# Designing a minibinder against an archaeal L-aspartate dehydrogenase

The target is L-aspartate dehydrogenase from Archaea, possibly just one domain of it: MSKTGGRYTVDASYRSIGVAIIGCGAIGSYVAKALDSSLLDGLKLKILYDKDIEKARKLVDSLKHKPKIALDISEILEGDVELVVEAASQEAVREYGLPIIEAGKNLMIMSVGALADLELYERLREAASRRKVEVLIPSGAIAGLDAVKAAGISGISSVTLTSRKPPRVFIDNPYVKSKGLNLTDLEEPLVLYEGPAVEACKLFPSSINVAATLSLASIGPEKVKVKIIADPRISGNVHEVVVEGEFGRLCCVTENKPTPENPKTSFLASLSALATLKKIAENVHIGT

The starting binder has 63 residues: DLEEVFDRNGHSELYREVIRLIRELAKGDPSTETWKELRKLYDQLSREEKRAVRKEGDELRAQ

Predicted starting complex, target first:
């Protein structure tokens, strides 16, 4: 990738792009294994980091091409890598996000919920512009962001995210408990929350990434409306995005299955990370 | 060469212990406990010491 002009261009005949991964959990492992295969030509996994060394060691043991396990983040900041994939936690984004950008590295963020803090987001955006690097936020488990970006040029009047998940996801949620809501043996869908995304991100960690992603792509977390539903009739997560504006109206629904090897992560979220990486290596870009 | 300058000016006792652990890891399949000890001590090093340790680790992996 070239830093010139705020864009990157990959020429596989000249060099490969070095990748570091922060976080060796479900998404990080899926990305690492894809990089270790021929799926992502032009990208090479060079460094892994996880605060839990056992996760990093286990992942490396499963790879054909063994990356270095970093002792701390400084090995990534000063390492021979151009792109850092964050697949760890919101705290990792808060702690490492700005240092990575200031080190002149491109950054892909999976724990987007940290960026519901707009001061942090603005600091990252300013630093990325100044350092001429890219911050990549994959679509995750929702669709329609291309249309959302286009609609934003003329004006968006409303954005609503409806997030449906099985009731078991919410049983230990402090907000749900404080409301006295009974999710045991629930037979019909129950609305747990309806209000601004900024509050939804605080109250519902299980939906924070999709809410934050949509908010950042559109009208911000104070104006995006979020509805959280415990739905006993579904086995996977369902997200609906509705956008209205001068362009008209958009409605997109994703019905998600878990990642085949990592049941804690929606498959579309893992795939969107890979699609974002593939886009780096491609010269023809279809879609906004 | 940063490594040479550091040796001439002396190494902290902490740095020498980290280097010993890095060299021990290079000889075999490291345990989780060895990795945890290495990280604990490494975190206490100066920036220059950390850079020297990374260089030593990289050289050992290339062998």
């Amino acid at each position: 990738m070239s830093k010139t002009g705020g864009r990157y261009t990959v020429d596989a005949s000249y060099r490969s792009i070095g990748v570091a991964i922060i976080g060796c959990g479900a998404i990080g492992s899926y990305v690492a294994k894809a990089l270790d295969s021929s799926l992502l030509d032009g990208l090479k996994l060079k460094i892994l980091y996880d605060k839990d060394i056992e996760k990093a060691r286990k992942l490396v043991d499963s790879l054909k091409h063994k990356p270095k396990i970093a002792l701390d983040i400084s090995e990534i900041l000063e390492g021979d890598v151009e792109l850092v994939v964050e697949a760890a936690s919101q705290e990792a984004v808060r702690e490492y996000g700005l240092p990575i950008i200031e080190a002149g590295k491109n950054l892909m963020i999976m724990s987007v919920g940290a960026l519901a803090d707009l001061e942090l987001y603005e600091r990252l955006r300013e630093a990325a512009s100044r350092r001429k690097v890219e911050v990549l936020i994959p679509s995750g488990a929702i669709a329609g962001l291309d249309a959302v970006k286009a609609a934003g040029i003329s004006g968006i009047s409303s954005v609503t995210l409806t997030s449906r998940k099985p009731p078991r996801v919410f049983i230990d949620n402090p907000y749900v408990k404080s409301k006295g809501l009974n999710l045991t043996d629930l037979e019909e869908p129950l609305v747990l929350y309806e209000g601004p995304a900024v509050e939804a991100c605080k109250l519902f960690p299980s939906s924070i990434n999709v809410a934050a992603t949509l908010s950042l792509a559109s009208i911000g977390p104070e104006k995006v409306k979020v509805k959280i539903i415990a739905d006993p009739r579904i086995s996977g997560n369902v997200h609906e995005v509705v956008v209205e504006g001068e362009f008209g109206r958009l409605c997109c629904v994703t019905e998600n299955k878990p990642t085949p090897e990592n049941p804690k992560t929606s498959f579309l979220a893992s795939l969107s990370a890979l699609a974002t990486l593939k886009k780096i290596a491609e010269n023809v870009h279809i879609g906004t | 060469d940063l490594e040479e300058v550091f040796d001439r000016n002396g190494h902290s006792e902490l740095y020498r212990e980290v280097i010993r652990l890095i060299r021990e890891l290079a000889k075999g399949d490291p345990s989780t406990e060895t990795w945890k000890e290495l990280r604990k001590l490494y975190d206490q090093l100066s920036r220059e010491e950390k850079r020297a340790v990374r260089k030593e680790g990289d050289e050992l992996r290339a062998q």

All structures and outcomes here come from computation, and none from experiment.

The site centres on the target's I53, I69 and L71, a hydrophobic patch bordered by acidic E54, D72, E75 and E78 and basic R57 and K68. From helix 3, the binder lays W35, L38 and Y42 on this patch, while its R39 hydrogen-bonds to the target backbone at D50, K51, A70 and L71. Helix 4 meets the charged border.

Each round makes one or more swaps in the working design, the best binder so far.

## Round 1: R54T

Predicted affinity for the R54T variant goes up sharply. In helix 4, the binder's R54 hydrogen-bonds to target S74, rests against E75 and forms a salt bridge with E78. Threonine stays against E75 and hydrogen-bonds to it instead. Meanwhile binder R47 takes up a salt bridge with E78, and binder R51 settles against the same glutamate.

A short polar side chain may fit better here, leaving E78 to other arginines. The gain comes despite binder D29 now lying near the like-charged target D61. R54T enters the working design.

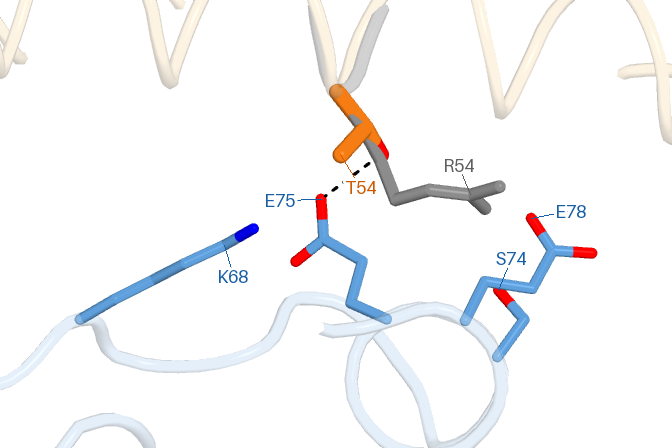
R54T beside target K68, S74, E75 and E78, with the old side chain gray, the new one orange and target residues blue. Throughout, dashed lines are the polar contacts of just the one model drawn; the text follows the consensus of the predictions, so the two can differ.

## Round 2: D58E

Carrying D58E, the binder is predicted to bind far worse than the working design. Either acid at this helix 4 position forms a salt bridge with target K68. Elsewhere, binder Y42 gains a hydrogen bond to target S74, and binder D29 loses a salt bridge with target R57. The longer side chain may shift the binder, but these contacts hardly explain so large a loss. D58 stays.

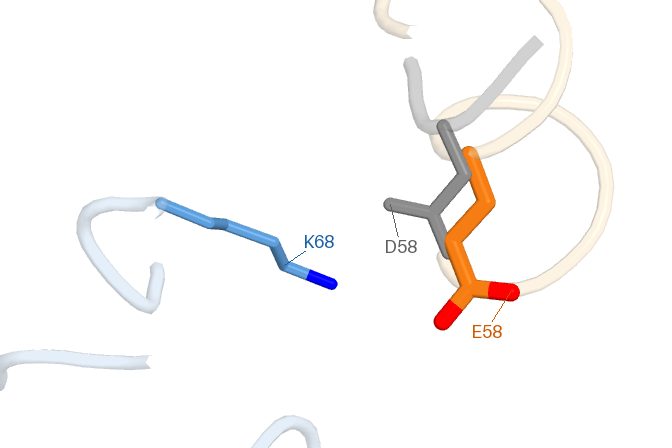
D58E beside target K68.

## Round 3: Y42H

With Y42H in place, the binder appears in the prediction to match the working design. The tyrosine in helix 3 lies against target L71, D72 and E75. Histidine keeps L71 and D72 but no longer touches E75. A smaller ring seems adequate, but offers no advantage, so Y42 stays.

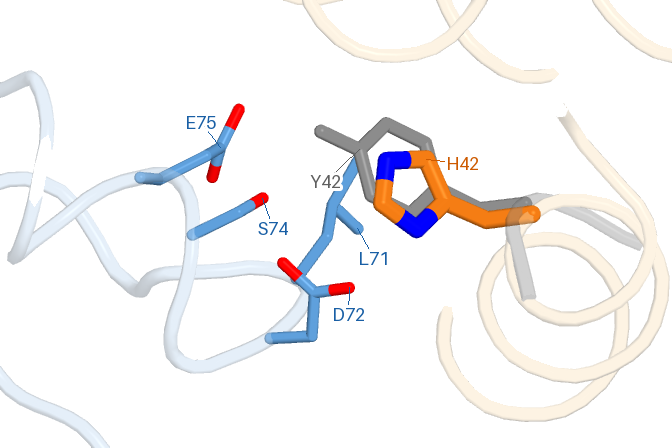
Y42H beside target L71, D72, S74 and E75.

## Round 4: W35N+R47T+K50L

Predicted affinity for W35N+R47T+K50L falls steeply. In the working design, W35 covers target I53, R57, I69 and L71, while R47 and K50 in helix 4 pair with target E78 and D72, respectively. The variant cannot be placed reliably on the target, so its contacts are unknown. Losing a broad aromatic surface and both positive charges could well undo the interface, but the blame cannot be divided. All three swaps are dropped.

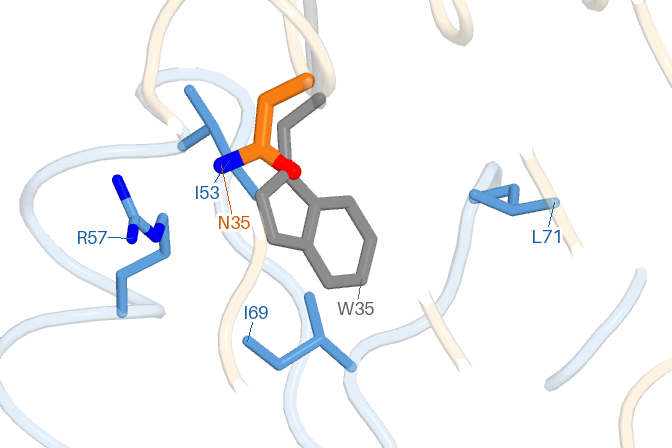
W35N, with the variant laid onto the earlier design's pose, beside target I53, R57, I69 and L71.

## Round 5: T32K

Carrying T32K, the binder is expected to bind much more weakly. T32, in helix 3, hydrogen-bonds to target E54 and R57 and sits snugly against E54. With lysine, no dependable binding arrangement emerges. Although it could in principle pair with E54, lysine probably fits this close spacing poorly and brings a positive charge near R57. T32 stays.

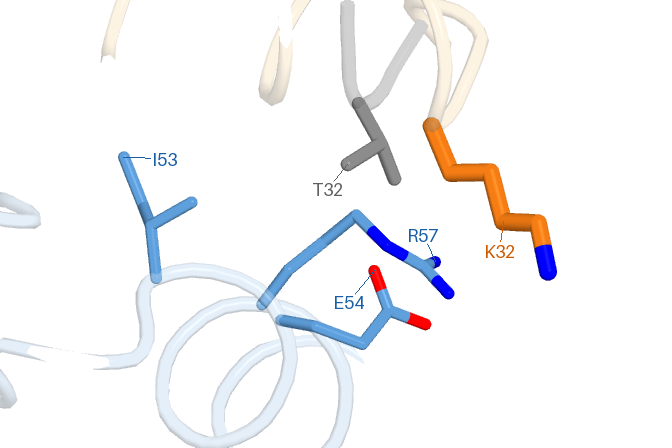
T32K beside target I53, E54 and R57.

## Round 6: T54I

With T54I in place, the modelled binder falls far short of the working design. Isoleucine branches like threonine, but is larger and lacks the hydroxyl that bonds to target E75. The variant's position on the target is uncertain. Both arginine and threonine make hydrogen bonds here, which suggests that this polar spot disfavors a purely hydrocarbon side chain. T54 stays.

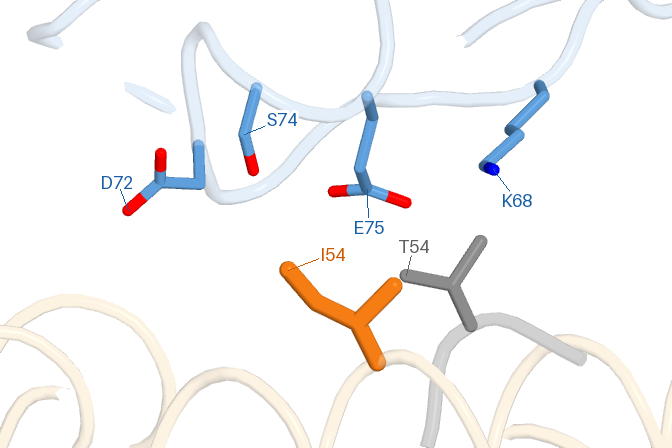
T54I beside target K68, D72, S74 and E75.

## Round 7: Y42F

Predicted affinity for the Y42F variant rises. Phenylalanine touches the same target residues as tyrosine: L71, D72 and E75. Binder D29 also loses its unfavorable closeness to target D61.

Since histidine only matches tyrosine, being smaller is apparently not enough. A fully nonpolar ring may suit L71 best, with no hydroxyl to pull away from water, though the change at D29 could also contribute. Y42F joins the working design.

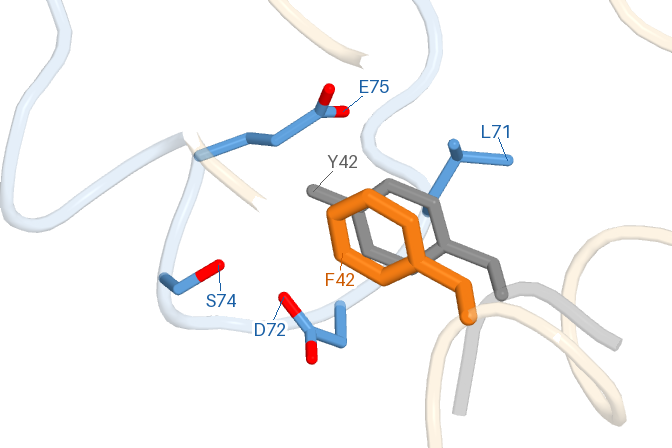
Y42F beside target L71, D72, S74 and E75.

## Round 8: P30A+S46T+K55R

Carrying P30A+S46T+K55R, the binder is predicted to bind better than the working design. Its loop residue 30 hydrogen-bonds to target R57 through the backbone, as either proline or alanine. Neither loop residue 46 nor helix 4 residue 55 touches the target consistently, before or after. The contacts do not explain the gain, and no single swap can take the credit. All three are carried forward.

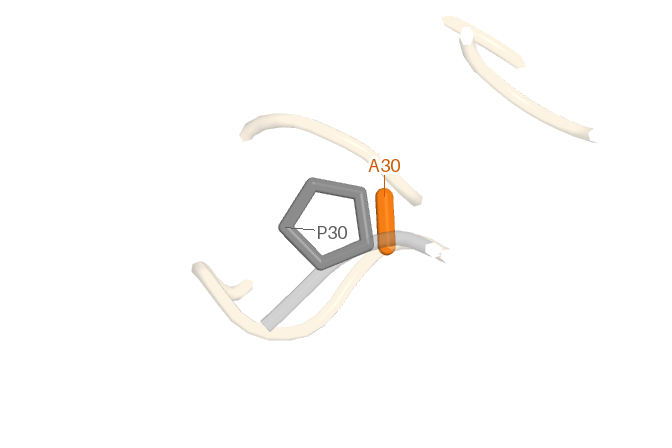
P30A, with no target residue close enough to be drawn.

## Round 9: W35E+L38A+R39Q

With W35E+L38A+R39Q in place, the binder is computed to underperform the working design by a wide margin. These swaps alter the middle of helix 3's binding face: W35 on the hydrophobic patch, L38 against target L71, and R39 bonded to the target backbone while touching I53 and L71.

The variant finds no trustworthy placement. Glutamate is poorly suited to a greasy surface, alanine offers little packing, and glutamine lacks arginine's reach, so any of them could contribute. None is kept.

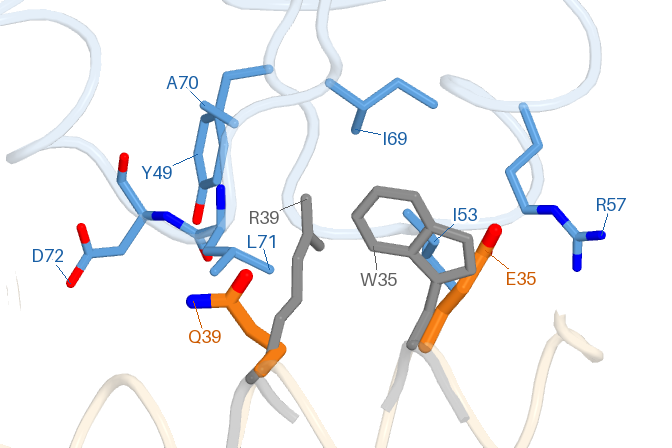
R39Q and W35E, with the variant laid onto the earlier design's pose, beside target Y49, I53, R57, I69, A70, L71 and D72.

## Round 10: R51E

Predicted affinity for the R51E variant goes down. In the working design, R51 in helix 4 both leans on target E78 and forms a salt bridge with it. Glutamate still touches E78, but now sets one negative charge beside another. Trading attraction for repulsion is a likely cause, and R51 stays.

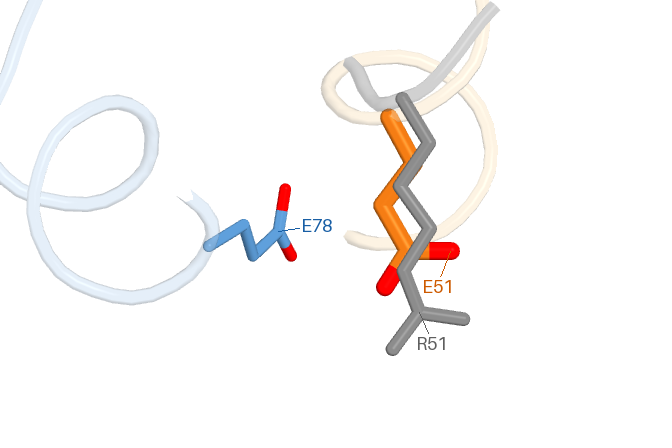
R51E beside target E78.

## Round 11: R51K

Carrying R51K, the binder is expected to bind worse than the working design. Lysine touches target E78 but, despite its charge, makes no salt bridge. Binder R61 is no longer close to the like-charged target K68, yet the design still loses ground. Arginine's longer reach and broad guanidinium group seem to matter beyond charge alone. R51 stays.

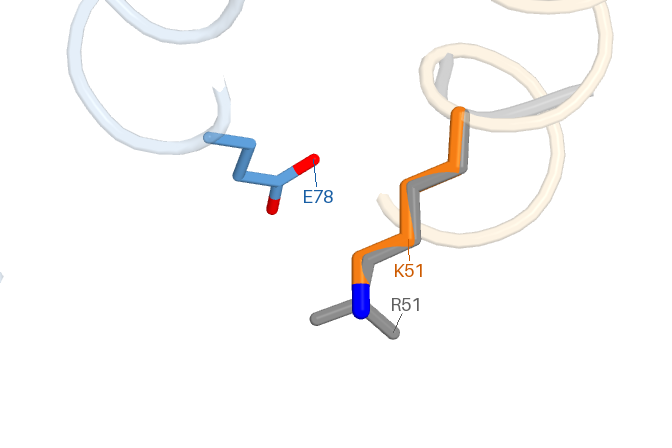
R51K beside target E78.

## Round 12: W35P+F42Y+R47N

With W35P+F42Y+R47N in place, the modelled binder trails the working design badly. Proline removes the tryptophan's cover over the hydrophobic patch and may distort helix 3. Asparagine cannot form R47's salt bridge with target E78, and F42Y reverses an earlier gain. No reliable complex is predicted. Earlier designs dock with Y42, so the other swaps are likelier causes, though neither is isolated. All are dropped.

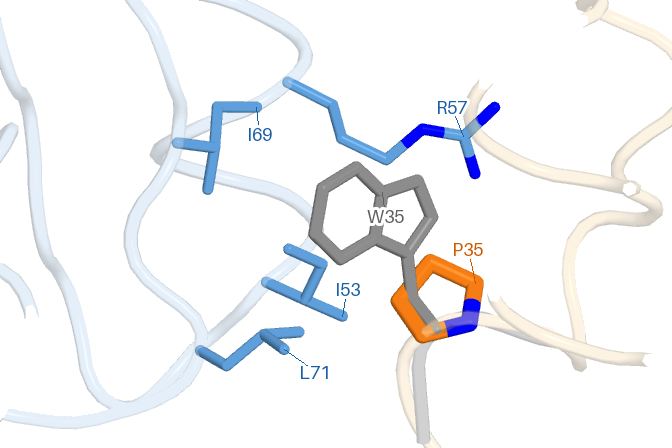
W35P, with the variant laid onto the earlier design's pose, beside target I53, R57, I69 and L71.

## Round 13: R51I

Predicted affinity for the R51I variant drops heavily. Isoleucine cannot reproduce arginine's salt bridge to target E78, and where the variant sits is unclear. It fares worse even than glutamate, so the missing bridge is unlikely to be the whole story. A branched, nonpolar side chain may also suit this polar edge, or the helix itself, poorly. R51 stays.

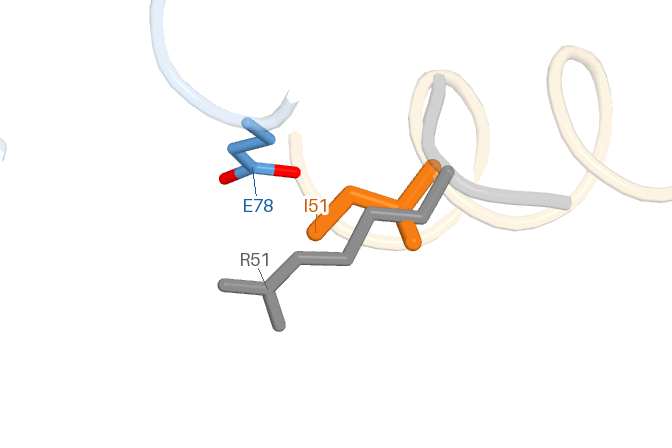
R51I, with the variant laid onto the earlier design's pose, beside target E78.

## Round 14: K36L

Carrying K36L, the binder is predicted to bind about as well as the working design. Both side chains reach from helix 3 to rest on target I53. Lysine's hydrocarbon stem probably already supplies what leucine offers, so K36 stays.

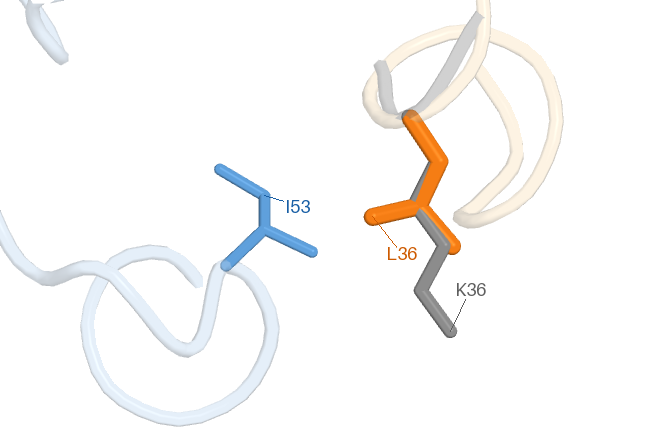
K36L beside target I53.

## The resulting design

The best design comes from round 8 and carries P30A+Y42F+S46T+R54T+K55R. It has a confidently modelled interface and is predicted to bind far better than the starting binder.

Its sequence is: DLEEVFDRNGHSELYREVIRLIRELAKGDASTETWKELRKLFDQLTREEKRAVTREGDELRAQ

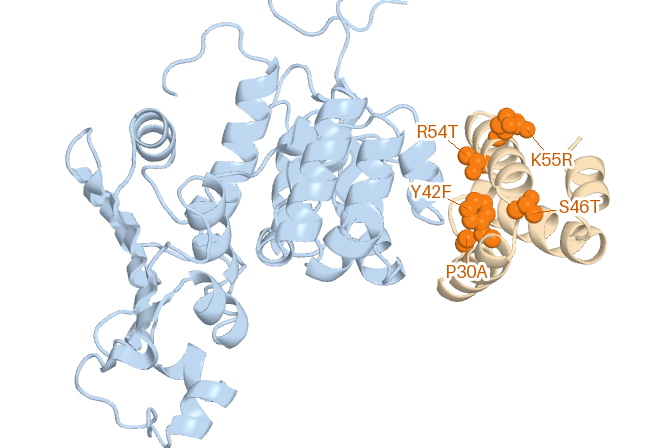
The whole final complex, with the target pale blue, the binder pale orange and side chains that differ from the start as orange spheres.

## What this target wants

The predictions favor a binder that covers the target's hydrophobic patch with W35, L38 and a nonpolar ring at position 42, while R39 holds the target backbone. Support for W35, L38 and R39 comes only from contacts and combined swaps. Binder position 36 accepts lysine or leucine.

Around that core, the predictions favor short hydrogen-bonding side chains: T32 for target E54 and R57, and T54 for target E75. They prefer arginine at binder position 51 for target E78, and aspartate at 58 for target K68. Binder R47 and K50 add salt bridges to target E78 and D72, though neither is tested alone.

They argue against lysine at binder position 32, isoleucine at 51 or 54, charge reversal at 51, and stripping the core. Even swaps that preserve charge, such as D58E and R51K, lower predicted affinity, so side-chain length and shape deserve as much attention as charge.